An antibody Fv against a helix-hairpin-helix domain

The target was a protein from a Gemmatimonadota bacterium containing a class 1 helix-hairpin-helix DNA-binding motif, and the sequence used may represent just one domain. All structures and binding effects described here were computed rather than measured, and may be mistaken.

Target sequence: MQSSTTPRPNALRETARRAAQLARPLLPGERVDLDHADVSEITRLPRIGPALAQRIVAWRSEHGPFGTLARLDSVPGVGAKLLDAIRPFVVQP

Starting Fv: VH: QVQLVESGGGVVQPGRSLRLSCAASGFTFSDSQMHWVRQAPGKGLEWVALIRSVSGLKYYSDSVKGRFTISRDNSKNTLYLQLKSLRPDDTAVYYCVGAFNDDLGDVLEHWGQGTLVTVSS VL: DIQMTQSPSSLSASIGDRVTITCRASRHIENLLNWYQHKPGRAPKLLIYEASNLKAGVPSRFSGSGSGTDFTFTISSLQPEDFATYYCQQEYSSRYAFGGGTKVDIK

Computed backbone of the complex, before any changes:
């Protein structure tokens, strides 16, 4: 079995391509599903950096899916103004 | 200027109920996460309850869960705490606290002057 | 729930002293820890938010550091108006918690 401690060159190149794709703004019609998206996808939302995205995923893991956008305000650092900013870019359940 | 003014404190017998109110002004109340924090005589600060601004979800310390109810009326810019089944160890100054939510998020920035609740036989 | 262990519970110090207070969380709380000053008969006052950020209008002799579980609050040169009780407080979980407080008395 191949060791997992040293990634192959192709895996490093795929990681770099993924990072570049996720660095760009969301395209028209793209929406993030906060109940399933990973940290990298959530970080694409306006005003959400990696630390807050990690917090969102951690909260979801501990408390279950959000179910509504409003419930995201239970995550530290998420308030009414942030919710207004991301609303056009999230899947509404 | 932000102002939070508590009222409704007083002396009550064990087992009785009280309702505390907090009148808020100087900020967008409906955007603010609101809290109650208390301090018993000779003791430290104890967080009691919060209500989220958008979801309206409520959270309580174990010491008051099932006995206290936090609520808000955004049309009146007023926060409430209903205290039921009061015990002597609920004796404290109760503070209304606003987490004013521009850049600071959930930080307990704005405090009222407090209202004293005394639970005594 | 997250337990906040603050130490010392009290200390005596002279004007001009460097004062250090520590706070330990029972689990990782990132930098989501705040520091408050509380004087009898007054409302608590926020000094430091999110571990190290000085609130506007707070003197620069106050500072904070740390992340994860271990946090430190420092007064670099104690002034007469700094005799008070100081509290740490976590905002990481939906069930907030204060440390037990540190009373700073004049020696």
């Amino acid at each position: 079995m191949q060791s997992s401690t040293t990634p192959r060159p192709n895996a490093l190149r795929e990681t770099a391509r993924r990072a570049a794709q996720l660095a760009r703004p969301l395209l028209p019609g793209e929406r993030v599903d906060l109940d399933h998206a990973d940290v990298s996808e959530i970080t694409r939302l306006p005003r959400i950096g990696p630390a807050l995205a990690q917090r969102i995923v951690a909260w979801r893991s501990e408390h279950g899916p959000f179910g509504t956008l409003a419930r995201l305000d239970s995550v530290p650092g998420v308030g009414a103004k942030l919710l207004d900013a991301i609303r056009p870019f999230v899947v509404q359940p | 200027q932000v102002q939070l003014v508590e009222s409704g404190g007083g002396v009550v017998q064990p087992g009785r109920s009280l309702r505390l109110s907090c009148a808020a002004s100087g900020f967008t109340f409906s955007d603010s996460q609101m809290h109650w924090v208390r301090q018993a005589p000779g003791k430290g600060l104890e967080w009691v309850a919060l209500i989220r601004s958008v979801s309206g979800l409520k959270y309580y310390s174990d010491s008051v869960k099932g006995r206290f109810t936090i609520s808000r009326d955004n049309s009146k810019n007023t926060l409430y705490l209903q205290l039921k089944s009061l015990r002597p160890d609920d004796t404290a100054v109760y503070y209304c606290v606003g987490a004013f939510n521009d850049d600071l998020g959930d930080v307990l920035e704005h405090w009222g002057q407090g209202t004293l609740v005394t639970v005594s036989s | 729930d997250i337990q906040m262990t603050q130490s010392p519970s009290s200390l005596s110090a002279s004007i001009g002293d460097r004062v250090t207070i520590t706070c330990r969380a029972s689990r990782h709380i990132e930098n989501l820890l705040n520091w408050y000053q509380h004087k009898p008969g007054r409302a608590p006052k926020l000094l430091i938010y999110e571990a190290s950020n000085l609130k506007a209008g707070v003197p620069s002799r106050f500072s904070g550091s740390g992340s994860g579980t271990d946090f430190t609050f420092t007064i670099s040169s104690l002034q007469p108006e700094d005799f008070a009780t100081y509290y740490c407080q976590q905002e990481y979980s939906s069930r907030y918690a204060f440390g037990g407080g540190t009373k700073v008395d004049i020696k």

Numbering runs sequentially along each chain. H: and L: mark the antibody's heavy and light chains, and target residues have no prefix.

The site comprised helical residues, including R55, A70, R71, D73, S74 and the stretch A80 to D84, together with loop residues R47 and V75 to G77. At the outset, CDR-H2 lay against D73 and S74, CDR-H3 met P76, G77 and K81, and CDR-L1 reached R55. Each variant was built on and compared with the parent, the best design up to that point.

1. The H:R52H + H:S53H variant was judged far worse than the parent in predicted binding. In CDR-H2, H:R52 had hydrogen-bonded to the backbone of D73 and S74, whereas H:S53 only grazed D73 and A80. The variant could not be placed reliably. Histidine, shorter than arginine and mostly uncharged, may have been unable to replace those bonds.

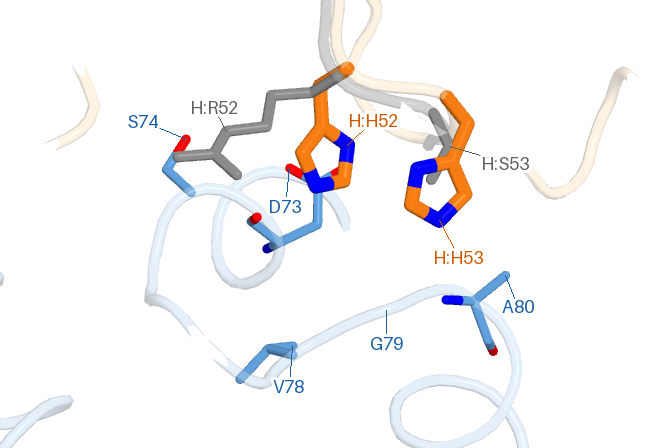
H:R52H + H:S53H laid onto the parent's pose near D73, S74 and A80, with old side chains gray, new ones orange and target residues blue. Only one of the repeated predictions is pictured each time, with dashes for its possible hydrogen bonds; a bond that most other predictions lack is treated as absent in the text.

2. H:D106W + L:L32D seemed to diminish predicted affinity sharply. H:D106 in CDR-H3 had rested on P76 and hydrogen-bonded to the G77 backbone, while L:L32 in CDR-L1 lay against R55 and P76. No dependable pose emerged. Changing both neighbors of P76, one to a bulky ring and one to a charge, may have spoiled the fit around this loop.

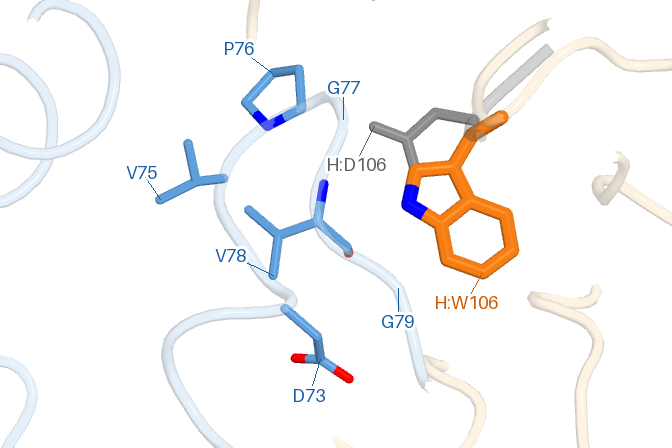
H:D106W laid onto the parent's pose beside P76 and G77.

3. As for H:N101L + L:E30Y, the Fv ended up binding far worse in the prediction, with no clear placement. H:N101 in CDR-H3 had no persistent target contact, but L:E30 in CDR-L1 had formed a salt bridge with R55. Tyrosine cannot supply that charge, although an indirect effect on CDR-H3 was also possible.

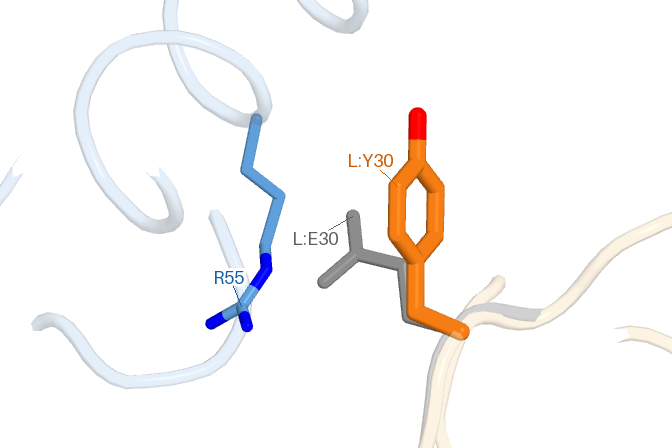
L:E30Y laid onto the parent's pose beside R55.

4. Relative to the parent, H:R52K + H:V54R was predicted to bind better, and both mutations were kept. H:K52 retained the hydrogen bond to the D73 backbone but lost that to S74. Like the valine before it, H:R54 lay against A70, A80 and L83 and bonded to D73 through its backbone, but its charged tip also formed a salt bridge with D84. That pairing plausibly outweighed the nearby positive charge of R87 and the loss of packing by H:S55 on A70 and H:D106 on P76.

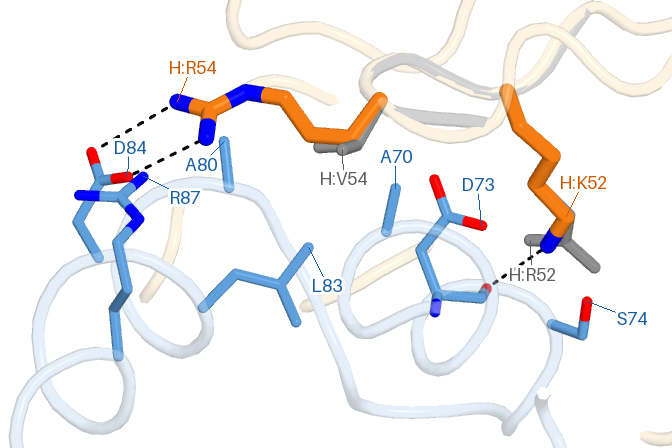
H:V54R + H:R52K among A70, D73, S74, A80, L83, D84 and R87, with the old binder laid onto the new pose.

5. The H:S55T + H:Y59I variant was rated far below the parent in predicted binding and had no trustworthy pose. In CDR-H2, H:S55 had touched R71 and hydrogen-bonded to D73 through both backbone and side chain, while H:Y59 by now only brushed S74. Threonine keeps the hydroxyl, but its extra methyl group may have disturbed a close fit.

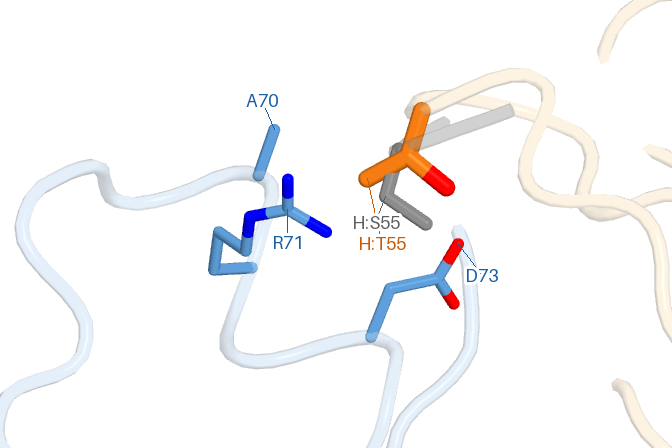
H:S55T beside A70, R71 and D73.

6. L:L32Q + L:Y49D appeared to lower predicted affinity. Leucine had lain against R55 and P76, whereas glutamine merely grazed R55, and framework position L:49 made no lasting contact in either form. The pose shifted, bringing H:K52 against S74 and H:D103 into a salt bridge with R47, but these gains apparently did not compensate.

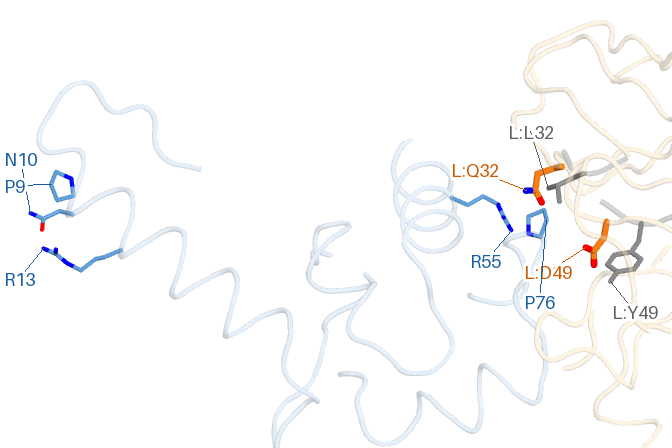
L:L32Q + L:Y49D with R55, P76, P9, N10 and R13.

7. With H:S53Q + L:S94N, the Fv came out binding better in the model, and this variant became the parent. H:Q53 extended toward V78 and G79 but still made only slight contact. In CDR-L3, where serine had just skimmed S74, L:N94 hydrogen-bonded to the S74 backbone and lay against W59, suggesting that the longer amide was useful. The pose shifted, at the cost of the H:D102 salt bridge to K81 and the L:L32 contact with P76.

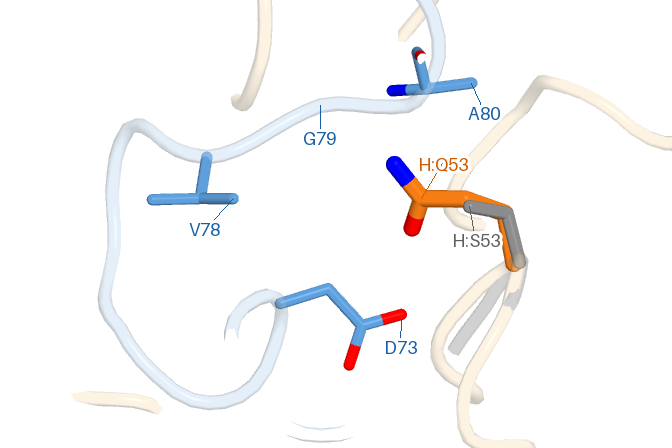
H:S53Q beside D73, V78, G79 and A80.

8. Compared with the parent, H:S55T + H:Y59F + L:L32Y was expected to bind far worse, and its placement was uncertain. H:Y59 and L:L32 had been only marginally in contact with S74 and R55, respectively. The recurrence of H:S55T cast suspicion on its effect at D73, though it was again accompanied by other mutations.

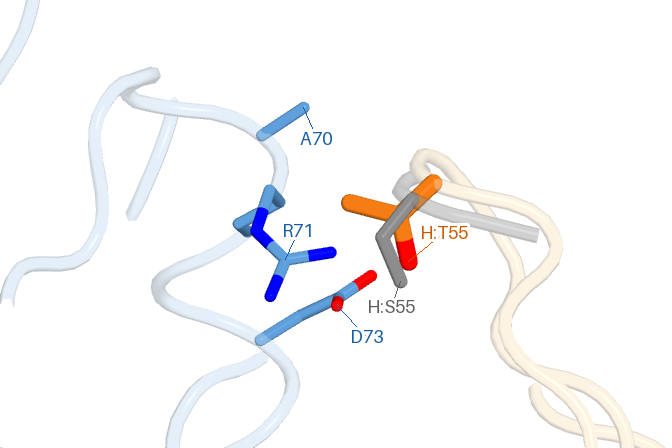
H:S55T laid onto the parent's pose near A70, R71 and D73.

9. The H:K52Y + H:R54N + H:L57P variant was assessed as far worse in predicted binding and yielded no convincing pose. It removed the lysine that bonded to the D73 backbone and the arginine that paired with D84. H:L57 had only brushed R71 and S74, but proline there might also have distorted CDR-H2.

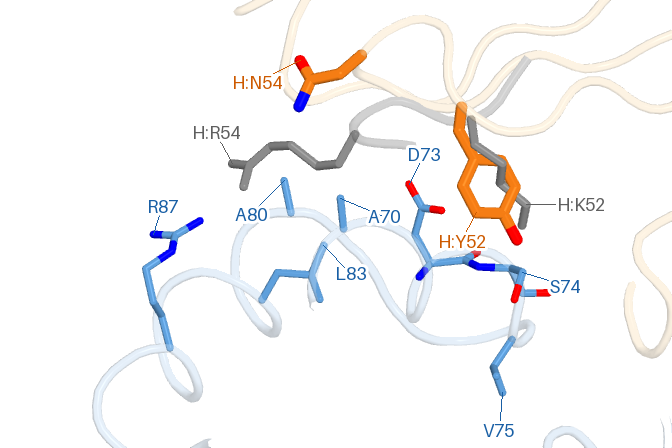
H:R54N + H:K52Y laid onto the parent's pose near A70, D73, S74, A80 and L83.

10. H:R54Y + H:D106V + L:L32V seemed to weaken predicted affinity greatly. H:Y54 preserved the contacts with A70, A80 and L83 and the backbone bond to D73, but not the D84 salt bridge. H:V106 lost the hydrogen bond to G77, and L:V32 grazed R55 much as leucine had. The polar losses apparently outweighed a new H:D103 salt bridge to K81 and new contact between L:N94 and P76.

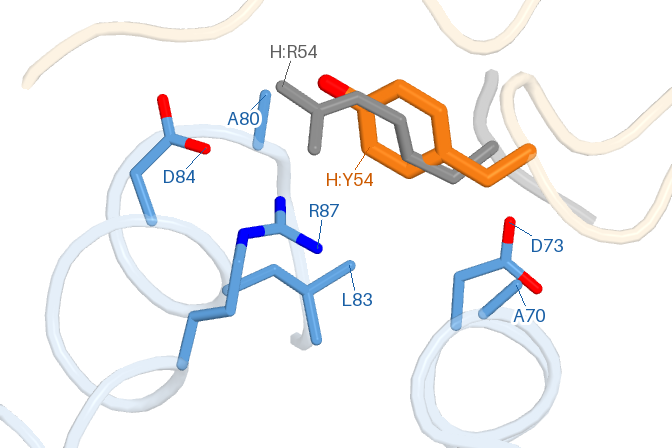
H:R54Y among A70, D73, A80, L83, D84 and R87.

11. As for H:R54D + H:L57Y, modelled binding ended up far worse, and no pose could be assigned with assurance. Aspartate put a negative charge where arginine had paired with D84, close also to D73, so repulsion was a likely cause. The effect of enlarging the lightly engaged H:L57 could not be separated.

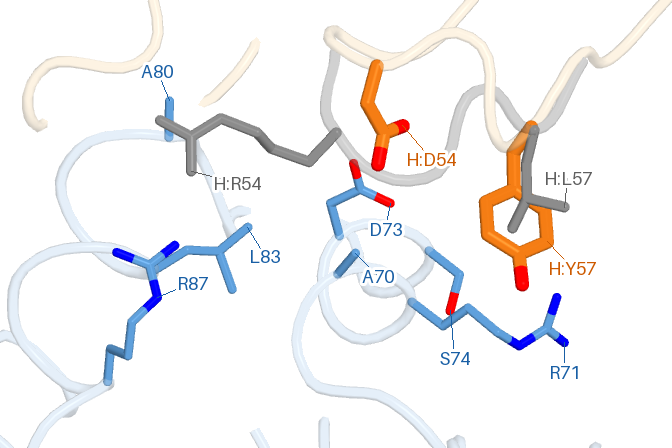
H:R54D + H:L57Y laid onto the parent's pose near A70, R71, D73, S74 and A80.

12. Against the parent, H:R54W + L:Y92R + L:N94V was predicted to bind far worse, without a settled pose. Tryptophan could not form the salt bridge to D84, nor valine the side-chain hydrogen bond to S74, and either loss may have mattered. L:Y92 in CDR-L3 had made only glancing contact with P76.

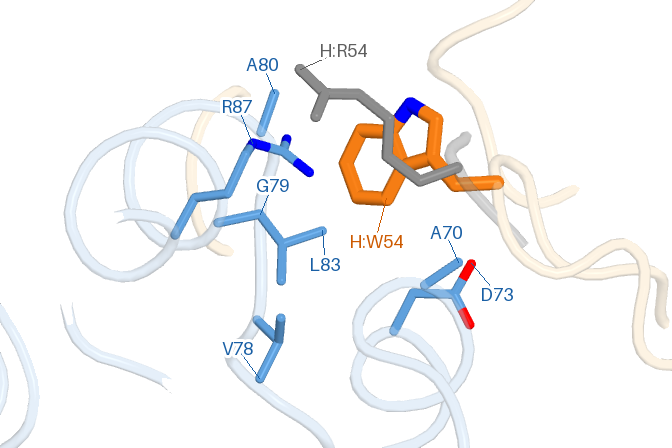
H:R54W near A70, D73, A80, L83 and R87.

13. The H:K52E + H:S55A variant was judged far weaker in computed binding and could not be positioned reliably. Glutamate replaced a hydrogen-bond donor to the D73 backbone with a negative charge, and alanine removed the hydroxyl that had bonded to D73. Both changes probably undermined recognition of the same aspartate.

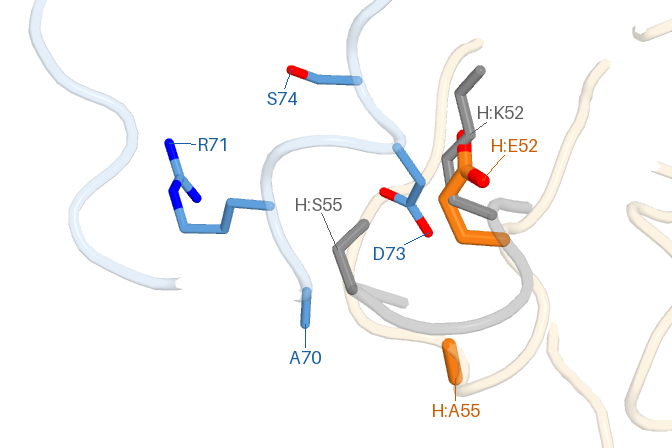
H:K52E + H:S55A laid onto the parent's pose near R71, D73 and S74.

14. H:Q53S + L:L32K + L:E91S appeared to enhance predicted affinity, and all three were carried forward. The restored H:S53 only skimmed D73 and A80, L:S91 in CDR-L3 grazed P76 as glutamate had, and L:K32 brought a like charge near R55. These contacts did not explain the gain, which may have arisen elsewhere: H:D103 formed a salt bridge with R47, L:N94 settled against P76, and H:R54 was no longer close to R87. However, H:D31 now lay near the similarly charged D84.

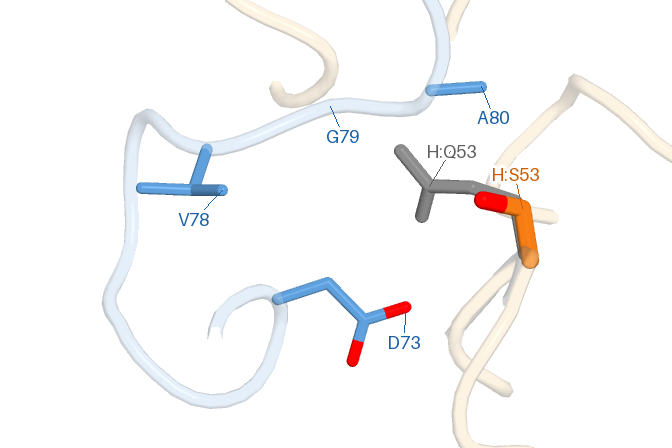
H:Q53S beside D73, V78, G79 and A80.

15. With H:R54S + H:S55K + H:D103E, the Fv was left binding far worse in the prediction, and no credible pose was found. Serine was too short and uncharged to replace arginine at D84, while lysine removed the small hydroxyl side chain beside D73. Glutamate kept the charge that had paired with R47, making the CDR-H2 mutations the likelier culprits.

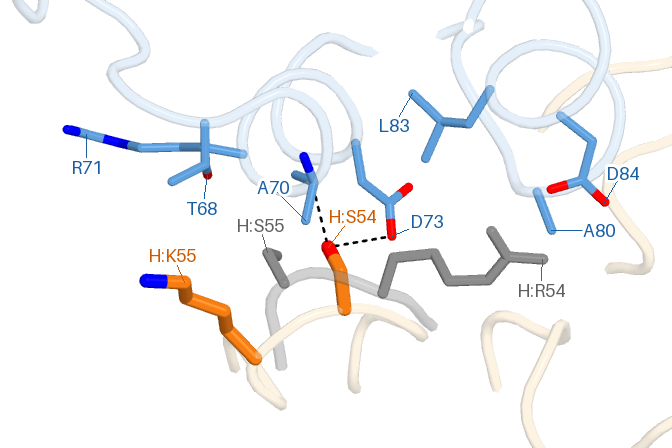
H:R54S + H:S55K near A70, R71, D73, A80, L83 and D84.

16. Relative to the parent, H:S53Q + H:G105P was expected to bind about the same, and it was not adopted. In CDR-H3, proline lay against G77, V78 and G79, where glycine had made no stable contact, but L:N94 lost its contact with P76, perhaps offsetting the gain. H:Q53 again touched the target only lightly.

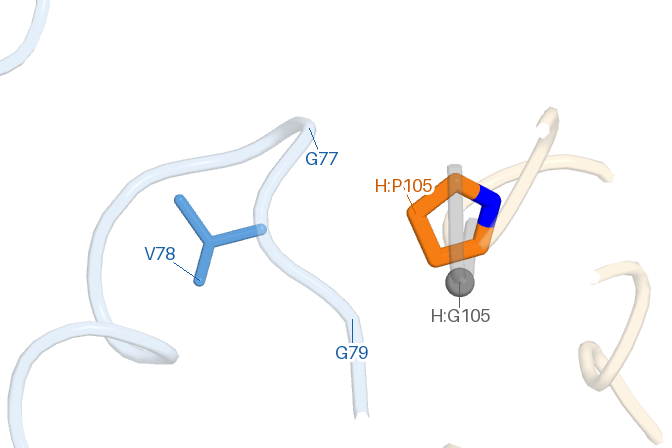
H:G105P beside G77, V78 and G79.

17. The H:R54L + H:D102E variant was rated far worse in predicted binding. Like tyrosine earlier, leucine kept the contacts with A70, A80 and L83 and the backbone bond to D73 but lost the D84 salt bridge, again suggesting that nonpolar contact was no substitute for arginine's charge. H:E102 only brushed G79 and K81, whereas aspartate had rested on K81, and H:L57 lost its packing against R71.

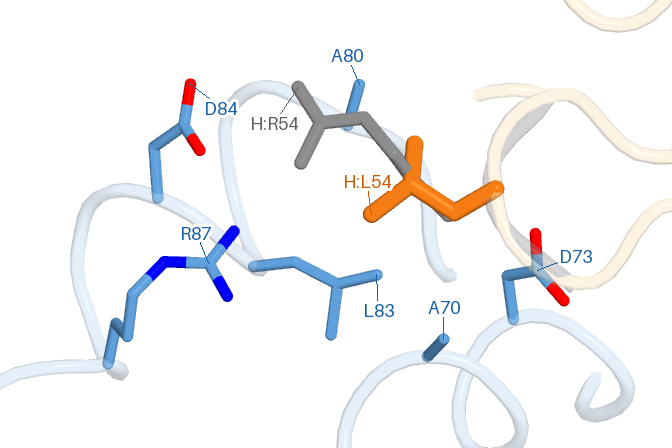
H:R54L among A70, D73, A80, L83, D84 and R87.

The best design overall was variant 14, which differed from the start by H:R52K + H:V54R + L:L32K + L:E91S + L:S94N. It was predicted to bind far better than the starting Fv, and its interface was modelled with confidence.

Final Fv: VH: QVQLVESGGGVVQPGRSLRLSCAASGFTFSDSQMHWVRQAPGKGLEWVALIKSRSGLKYYSDSVKGRFTISRDNSKNTLYLQLKSLRPDDTAVYYCVGAFNDDLGDVLEHWGQGTLVTVSS VL: DIQMTQSPSSLSASIGDRVTITCRASRHIENKLNWYQHKPGRAPKLLIYEASNLKAGVPSRFSGSGSGTDFTFTISSLQPEDFATYYCQQSYSNRYAFGGGTKVDIK

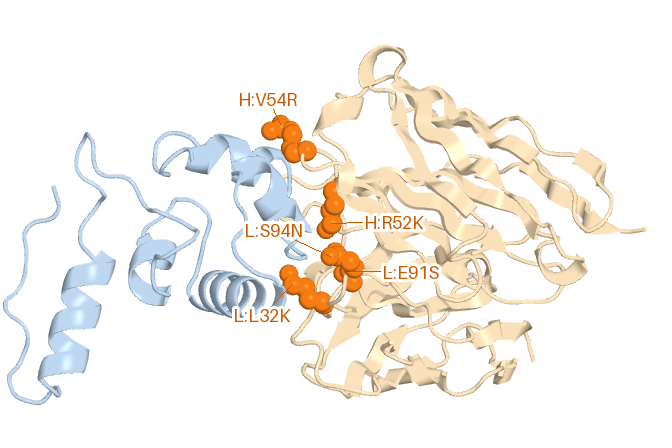
The final complex, with the target pale blue, the binder pale orange and side chains that differ from the start shown as orange spheres.

Since mutations were always combined, preferences at single positions remained inferences. The predictions favored an interface centered on CDR-H2 around D73: a long, positive hydrogen-bond donor at H:52, serine at H:55, and arginine at H:54, which could both cover A70, A80 and L83 and reach D84. Supporting contacts came from asparagine at L:94 against the S74 backbone and P76, aspartates at H:102 and H:103 against K81 and R47, leucine at H:57 against R71 and S74, and L:Y92 against R55. H:53 accepted serine or glutamine, and H:105 tolerated proline. The predictions argued against acidic or aromatic residues at H:52, giving up the positive charge at H:54, replacing H:S55 even with threonine, and trading hydrogen bonds or salt bridges for nonpolar bulk.